The target is a bacterial superoxide dismutase, an enzyme that disposes of superoxide radicals. The site spans helices and loops, mixing aromatic side chains with polar and charged groups.

Target sequence: MTYILPALDYAYDALEPHFDKLTMEIHHSKHHQAYVNNANAALEATPELLALDPEELIANLDKVPEAKRTAVRNNAGGHVNHSFFWKGLKTGTVLGGKLKQAIEKDFGSVEAFQAEFEQAAATRFGSGWAWLVIENGKLAVVSTPNQDTPLMGKGVAGVSGTPIIGLDVWEHAYYLNYQNRRPDYIKAFWNVVNWDEAERRFEALS

Starting design, a 79-residue minibinder: VDDIENEEQVLSLFVDMGEHLDIWKEYIEKMSPETRENFERHKRVFRENPELQEEYIRQLMEQGYSEEAAREILKEILQ

This is the structural model for those sequences.
Amino acid sequence: MTYILPALDYAYDALEPHFDKLTMEIHHSKHHQAYVNNANAALEATPELLALDPEELIANLDKVPEAKRTAVRNNAGGHVNHSFFWKGLKTGTVLGGKLKQAIEKDFGSVEAFQAEFEQAAATRFGSGWAWLVIENGKLAVVSTPNQDTPLMGKGVAGVSGTPIIGLDVWEHAYYLNYQNRRPDYIKAFWNVVNWDEAERRFEALS
Amino acid sequence: VDDIENEEQVLSLFVDMGEHLDIWKEYIEKMSPETRENFERHKRVFRENPELQEEYIRQLMEQGYSEEAAREILKEILQ
Repeated sequence: MTYILPALDYAYDALEPHFDKLTMEIHHSKHHQAYVNNANAALEATPELLALDPEELIANLDKVPEAKRTAVRNNAGGHVNHSFFWKGLKTGTVLGGKLKQAIEKDFGSVEAFQAEFEQAAATRFGSGWAWLVIENGKLAVVSTPNQDTPLMGKGVAGVSGTPIIGLDVWEHAYYLNYQNRRPDYIKAFWNVVNWDEAERRFEALS
Repeated sequence: VDDIENEEQVLSLFVDMGEHLDIWKEYIEKMSPETRENFERHKRVFRENPELQEEYIRQLMEQGYSEEAAREILKEILQ
């Protein structure tokens, strides 16, 4: 019933040198834990909403009492985004299979996809996320502010679709290693994408 | 792009910090000397730019902070 911090499938240093150990430890054990705690607190009076998977909850924010809706959007959104993010990270995987074919079809090439994703991540004003999503059988690159996700839908997040890949571009995700150099962090991301998980996500939705 | 004094990136940094100040104190404590030097330059840009500070306040209020709370956090950040 209560949301919990998911364990990582890997050690905090597993993504070095691209995502440093200290950032991973604080980001997971402090930032994500805070989102979990705050989401639980915001929903303590509505245990039926806490019983929903967090992805289902944030897709139905209109069912959250108005007084709690912003807190749930931010904190359950943060919980969903970070749970998704950790599973999407792993060194040593390669893009292939049906996802590669779909990227080539919808973007023209892997390189064109990466350029569009990098631009979305680099130009997201303020803190937020960049995404590869699928909607109605078509891949697209979008970005969201704060802890919004395409799962919240166009009326809430301004975009829609189901995420395949996500990159956290909040400054706390990269500042210790990259300071203001968000583009260097974005380039480093390609070394730690879990393409096996991305393929699994794509195949489940196509 | 790699402009350490880029105002949009500085704003983004301090909005993040304002929303997560207690956690950011741990980052600040553990910064390398090089990262700390860059951080102090970012903080100087923010301290010297009242329009960025007002935009920071506006963004925290969009996230549910009162103006008073956002300004109090700002004072603590700028110490």

All structures and outcomes here come from computation, and none has been measured. Each candidate makes several replacements in the template, the best binder so far, so no effect can be pinned on one alone. Replacements carry forward only when a candidate becomes the template.

## Candidate 1

What do S12V, L13V and F39I do together?

Result: The predicted effect is strongly negative. V13 and I39 still touch target Y175, but V12, in helix 1, loses serine's hydrogen bonds to target E171 and the S127 backbone. The missing hydroxyl may contribute.

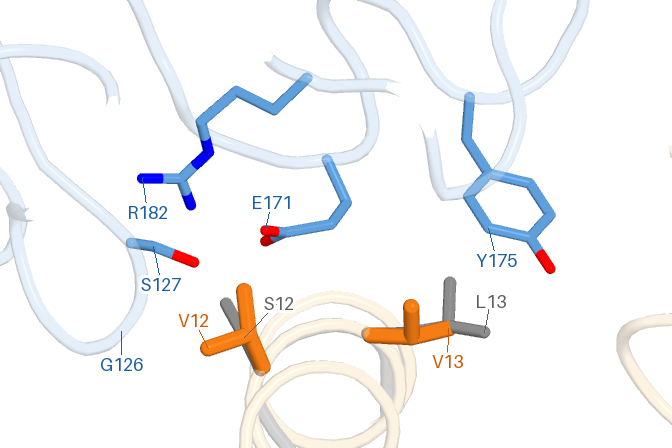
S12V and L13V near target G126, S127, E171 and Y175, with old side chains gray, new ones orange and target residues blue. These views use one predicted model apiece and draw its polar contacts as dashes; the text counts only contacts that most of the models share.

## Candidate 2

How do I4P, E8R and N38H fare?

Result: The candidate scores above the template and takes its place. R8 and H38 keep their predecessors' contacts with target F125 and Q179, respectively, while binder positions 3 and 4 let go of target N180. These contacts do not explain the gain.

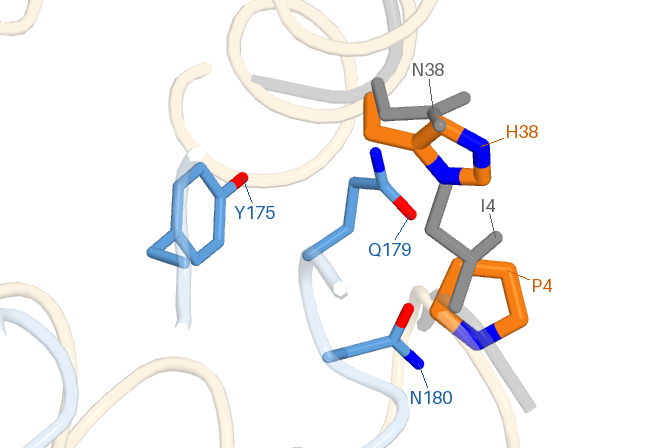
N38H and I4P near target Y175, Q179 and N180.

## Candidate 3

What follows from W24Y, M31L and H38Y?

Result: This design is predicted to bind far worse. W24, in helix 2, lies against target E171, H172 and Y175, whereas Y24 meets only L176, and the pose shifts. Y38 gains contacts, but L31 merely grazes the target. Tryptophan's broad ring may help seat the binder.

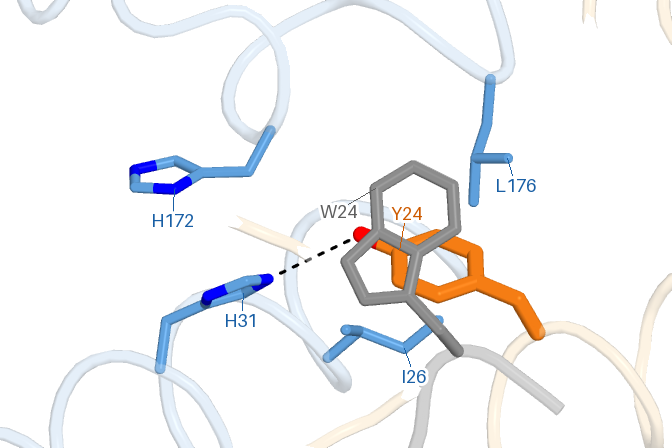
W24Y near target H172 and L176, with the old binder laid onto the new pose.

## Candidate 4

Do D16H, E19Y and I23S change the prediction?

Result: They are expected to reduce affinity sharply. All three positions keep their neighbors, and H16 still hydrogen-bonds to target E171 and H172, though binder Y27 loses its bond to target H31. Histidine's bulk or serine's small hydrophobic surface could be responsible.

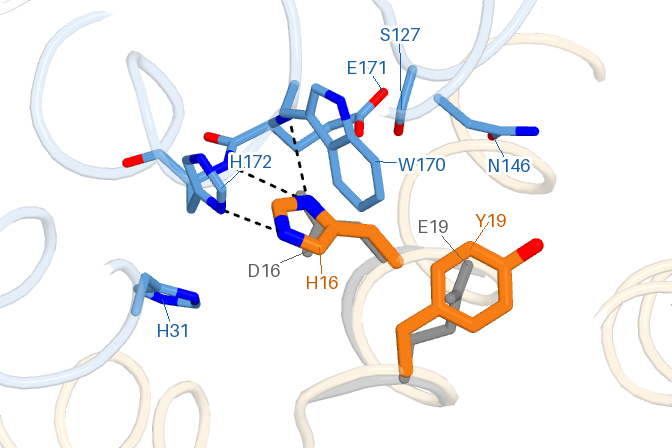
D16H and E19Y beside target W170, E171 and H172.

## Candidate 5

Where do E19V, Y27M and Y65F lead?

Result: They are predicted to boost binding and join the template. M27 gives up tyrosine's hydrogen bonds but stays against target I26, H172 and L176, a patch that may suit a flexible, nonpolar chain. V19 still meets target W170, F65 has no lasting contact, and binder Q63 gains a bond to target N146.

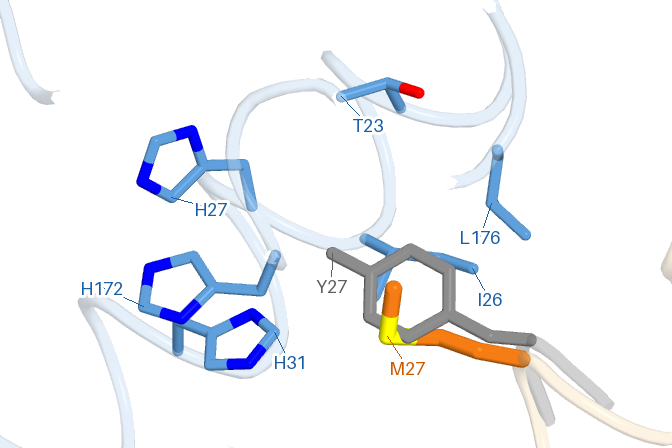
Y27M among target I26, H31, H172 and L176.

## Candidate 6

What is the effect of E5D, R8E, V19M and H42K?

Result: The candidate scores about level with the template. E8 still touches target F125 despite the reversed charge, M19 keeps target W170, and K42 hydrogen-bonds to target N180 instead of Y175. These positions seem tolerant.

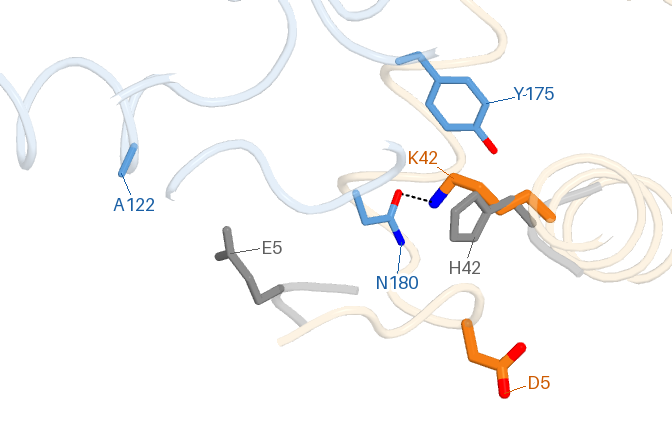
H42K and E5D with target A122, Y175 and N180.

## Candidate 7

How does the binder respond to L13K, I23M and H38V?

Result: It is predicted to bind worse. M23 keeps target H31 but loses target K30, while K13 and V38 retain their partners. Isoleucine's branched shape may fit this target helix better.

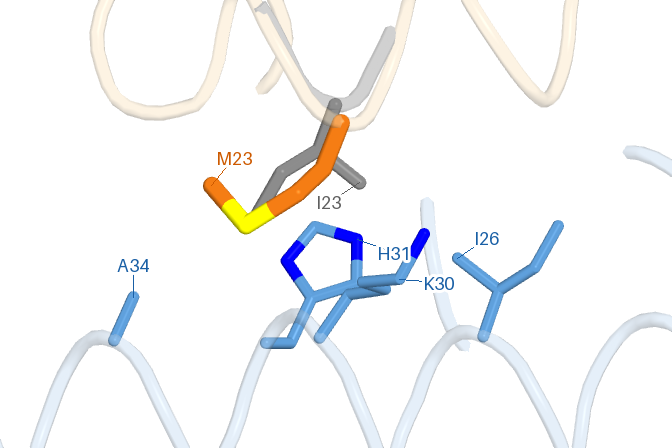
I23M beside target K30, H31 and A34.

## Candidate 8

What happens with S12Y, V19Y, H38N and Q63N?

Result: The predicted effect is negative. Y12 reaches target F125 but loses the E171 contact and the hydrogen bond to the G126 backbone, suggesting a space better suited to serine. The shorter N63 also drops its bonds to target N74 and N146.

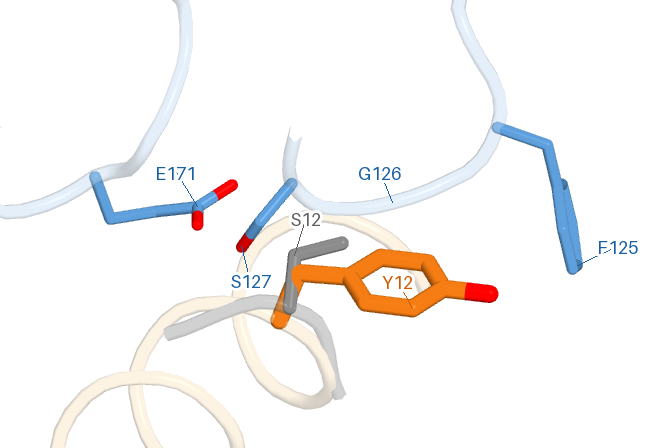
S12Y near target F125, G126, S127 and E171.

## Candidate 9

How do L13P, I23N and E26F compare with the template?

Result: They are predicted to diminish binding. F26 cannot form glutamate's salt bridge to target K30, although N23 bonds to that lysine's backbone. P13 keeps its contacts, but proline may distort helix 1.

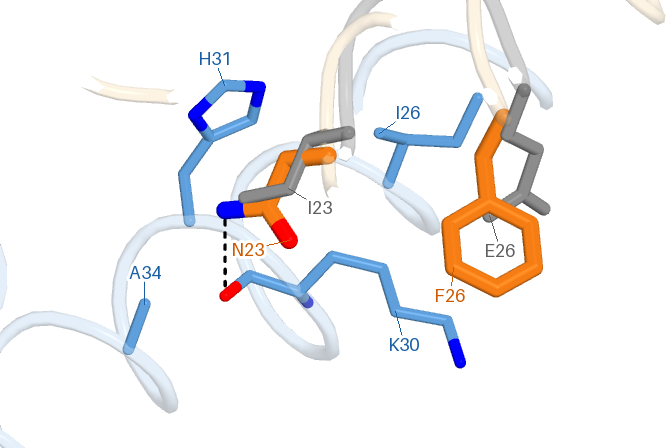
I23N and E26F near target I26, K30 and H31.

## Candidate 10

What comes of L11H, I23L, E26R and E34M?

Result: The candidate scores below the template. L23 keeps its neighbors and H11 settles against target F125, but R26 puts a positive charge beside target K30. Trading a salt bridge for repulsion is a plausible cause.

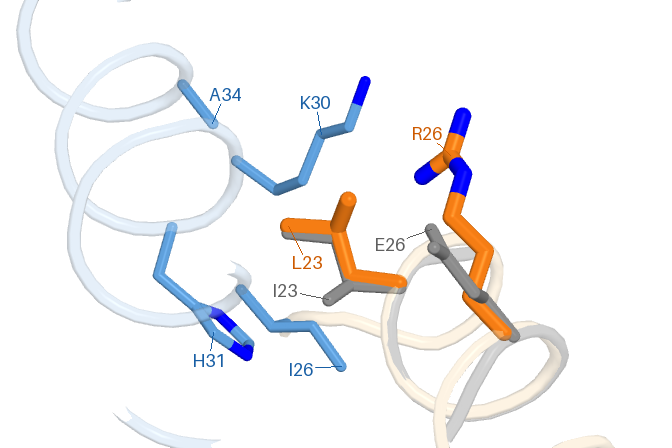
I23L and E26R beside target K30 and H31.

## Candidate 11

Do Q9Y, S12Y and M27Y make a difference?

Result: They are expected to reduce affinity. Y27 recovers its hydrogen bonds to target H31 and H172, and Y9 only brushes the target. As in candidate 8, Y12 loses the bond to target G126 and binder W24 parts from target E171, which suggests crowding at position 12.

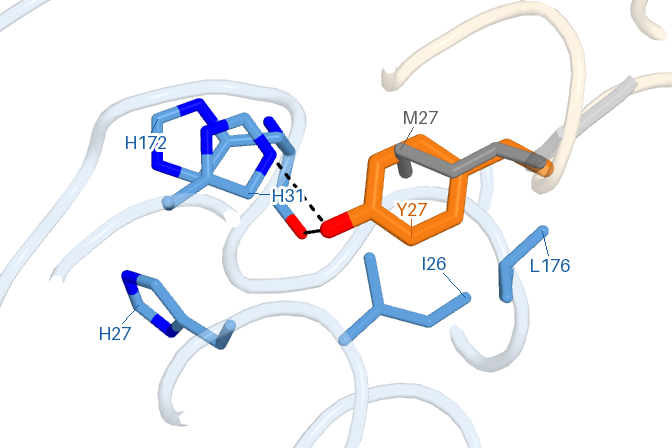
M27Y among target I26, H31, H172 and L176.

## Candidate 12

What is predicted for D16L, V19A and E62Y?

Result: The design scores far below the template. L16 sets a nonpolar side chain against target E171 and H172, where aspartate makes hydrogen bonds, possibly burying polar groups without partners. Binder A19 and H20 both lose target W170, while Y62 gains a backbone bond to target N74.

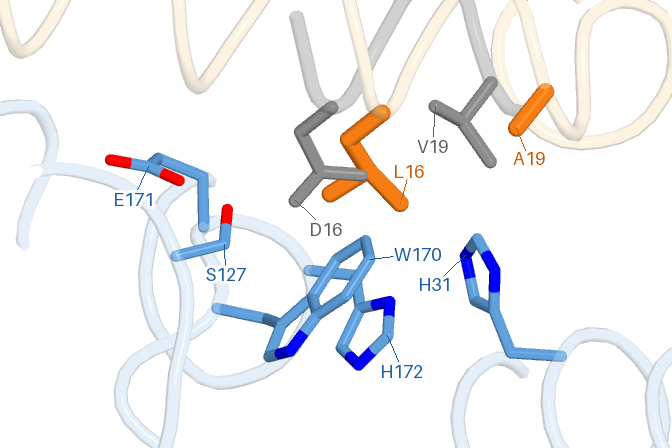
D16L and V19A near target W170, E171 and H172.

## Candidate 13

How do E5K, V19Q and F39A turn out?

Result: The predicted effect is roughly neutral. Q19 still touches target W170. In helix 3, A39 loses the ring's packing against target Y175 but keeps the backbone hydrogen bond, so the ring appears dispensable.

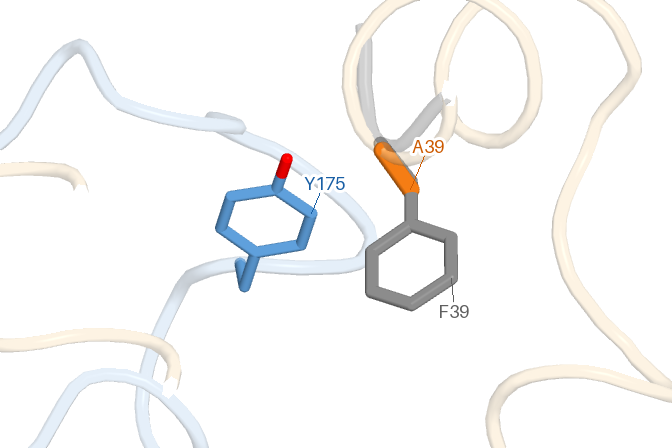
F39A beside target Y175.

## Candidate 14

What do R8L, E34W and F39Y bring?

Result: Expected affinity stays about the same. L8 loses a hydrogen bond to the target's T123 backbone but still rests on F125. W34 only skims target Q179, and Y39 retains the backbone bond to target Y175.

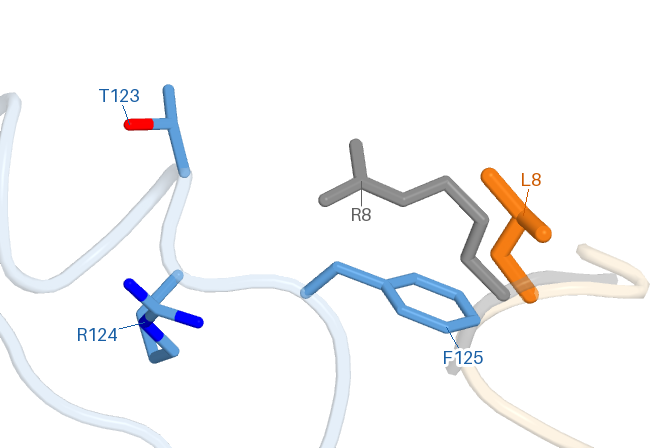
R8L near target T123, R124 and F125.

## Candidate 15

Where do D16S, I23V, E37R and F39L leave the design?

Result: It is predicted to bind about equally well. S16 loses aspartate's hydrogen bonds, but also its like-charge pairing with target E171. Set beside histidine and leucine, this suggests that being small and polar matters more here than those bonds. V23, branched like isoleucine, keeps target K30 and H31.

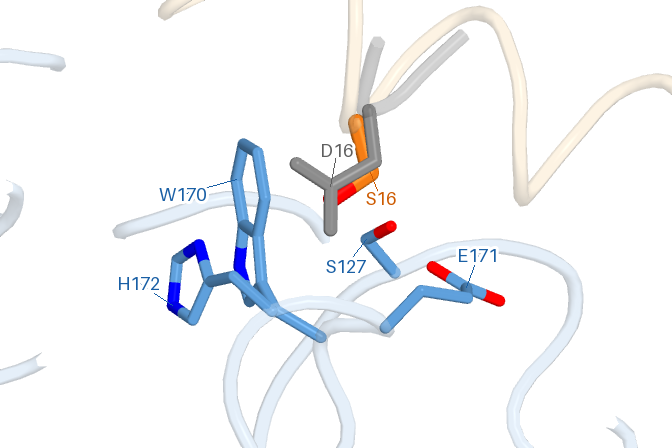
D16S beside target W170, E171 and H172.

## Candidate 16

What results from D2N, E5T, H42S and Q59M?

Result: They are expected to enhance affinity and enter the template. Where D2 has no stable contact, N2 hydrogen-bonds to target Q179 and the N180 backbone and leans on R181. M59, in helix 4, lies against target F125. These gains may outweigh the weaker contact of S42 with target Y175 and N180.

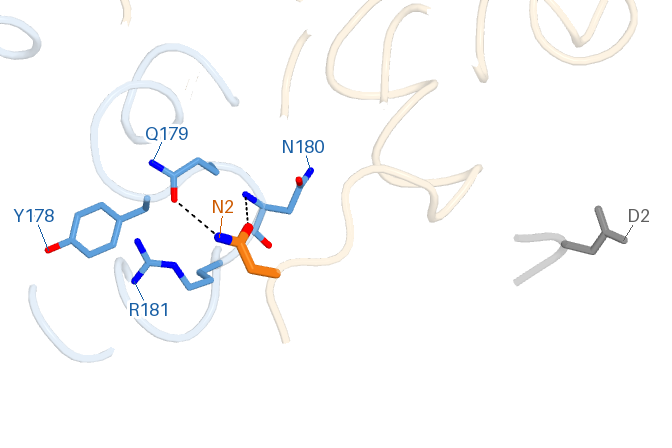
D2N near target Q179, N180 and R181, with the old binder laid onto the new pose.

## The final design

Candidate 16 is the best overall, combining its replacements with those of candidates 2 and 5. It scores far above the start, and its interface is predicted with confidence.

Final sequence: VNDPTNERQVLSLFVDMGVHLDIWKEMIEKMSPETREHFERSKRVFRENPELQEEYIRMLMEQGFSEEAAREILKEILQ

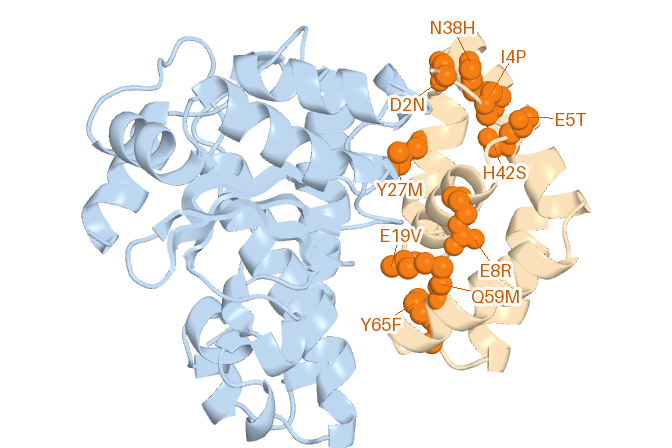
The final complex, with the target pale blue, the binder pale orange and side chains that differ from the start as orange spheres.

## What this target wants

The predictions favor a binder centered on target W170, E171, H172, Y175 and L176. Facing that stretch, they prefer small polar side chains at binder positions 12 and 16, with leucine at 13, tryptophan at 24 and methionine at 27. Against target K30 and H31, they favor isoleucine or valine at 23, plus glutamate at 26 to pair with the lysine.

At the edges, the best model uses amides at binder positions 2 and 63 for hydrogen bonds, and methionine at 59 to cover target F125. Binder positions 8, 19 and 39 appear to accept varied side chains.

Judging from these grouped replacements, the binder should avoid bulky or nonpolar residues at 12 and 16, proline in helix 1, a smaller ring at 24 and positive charge at 26.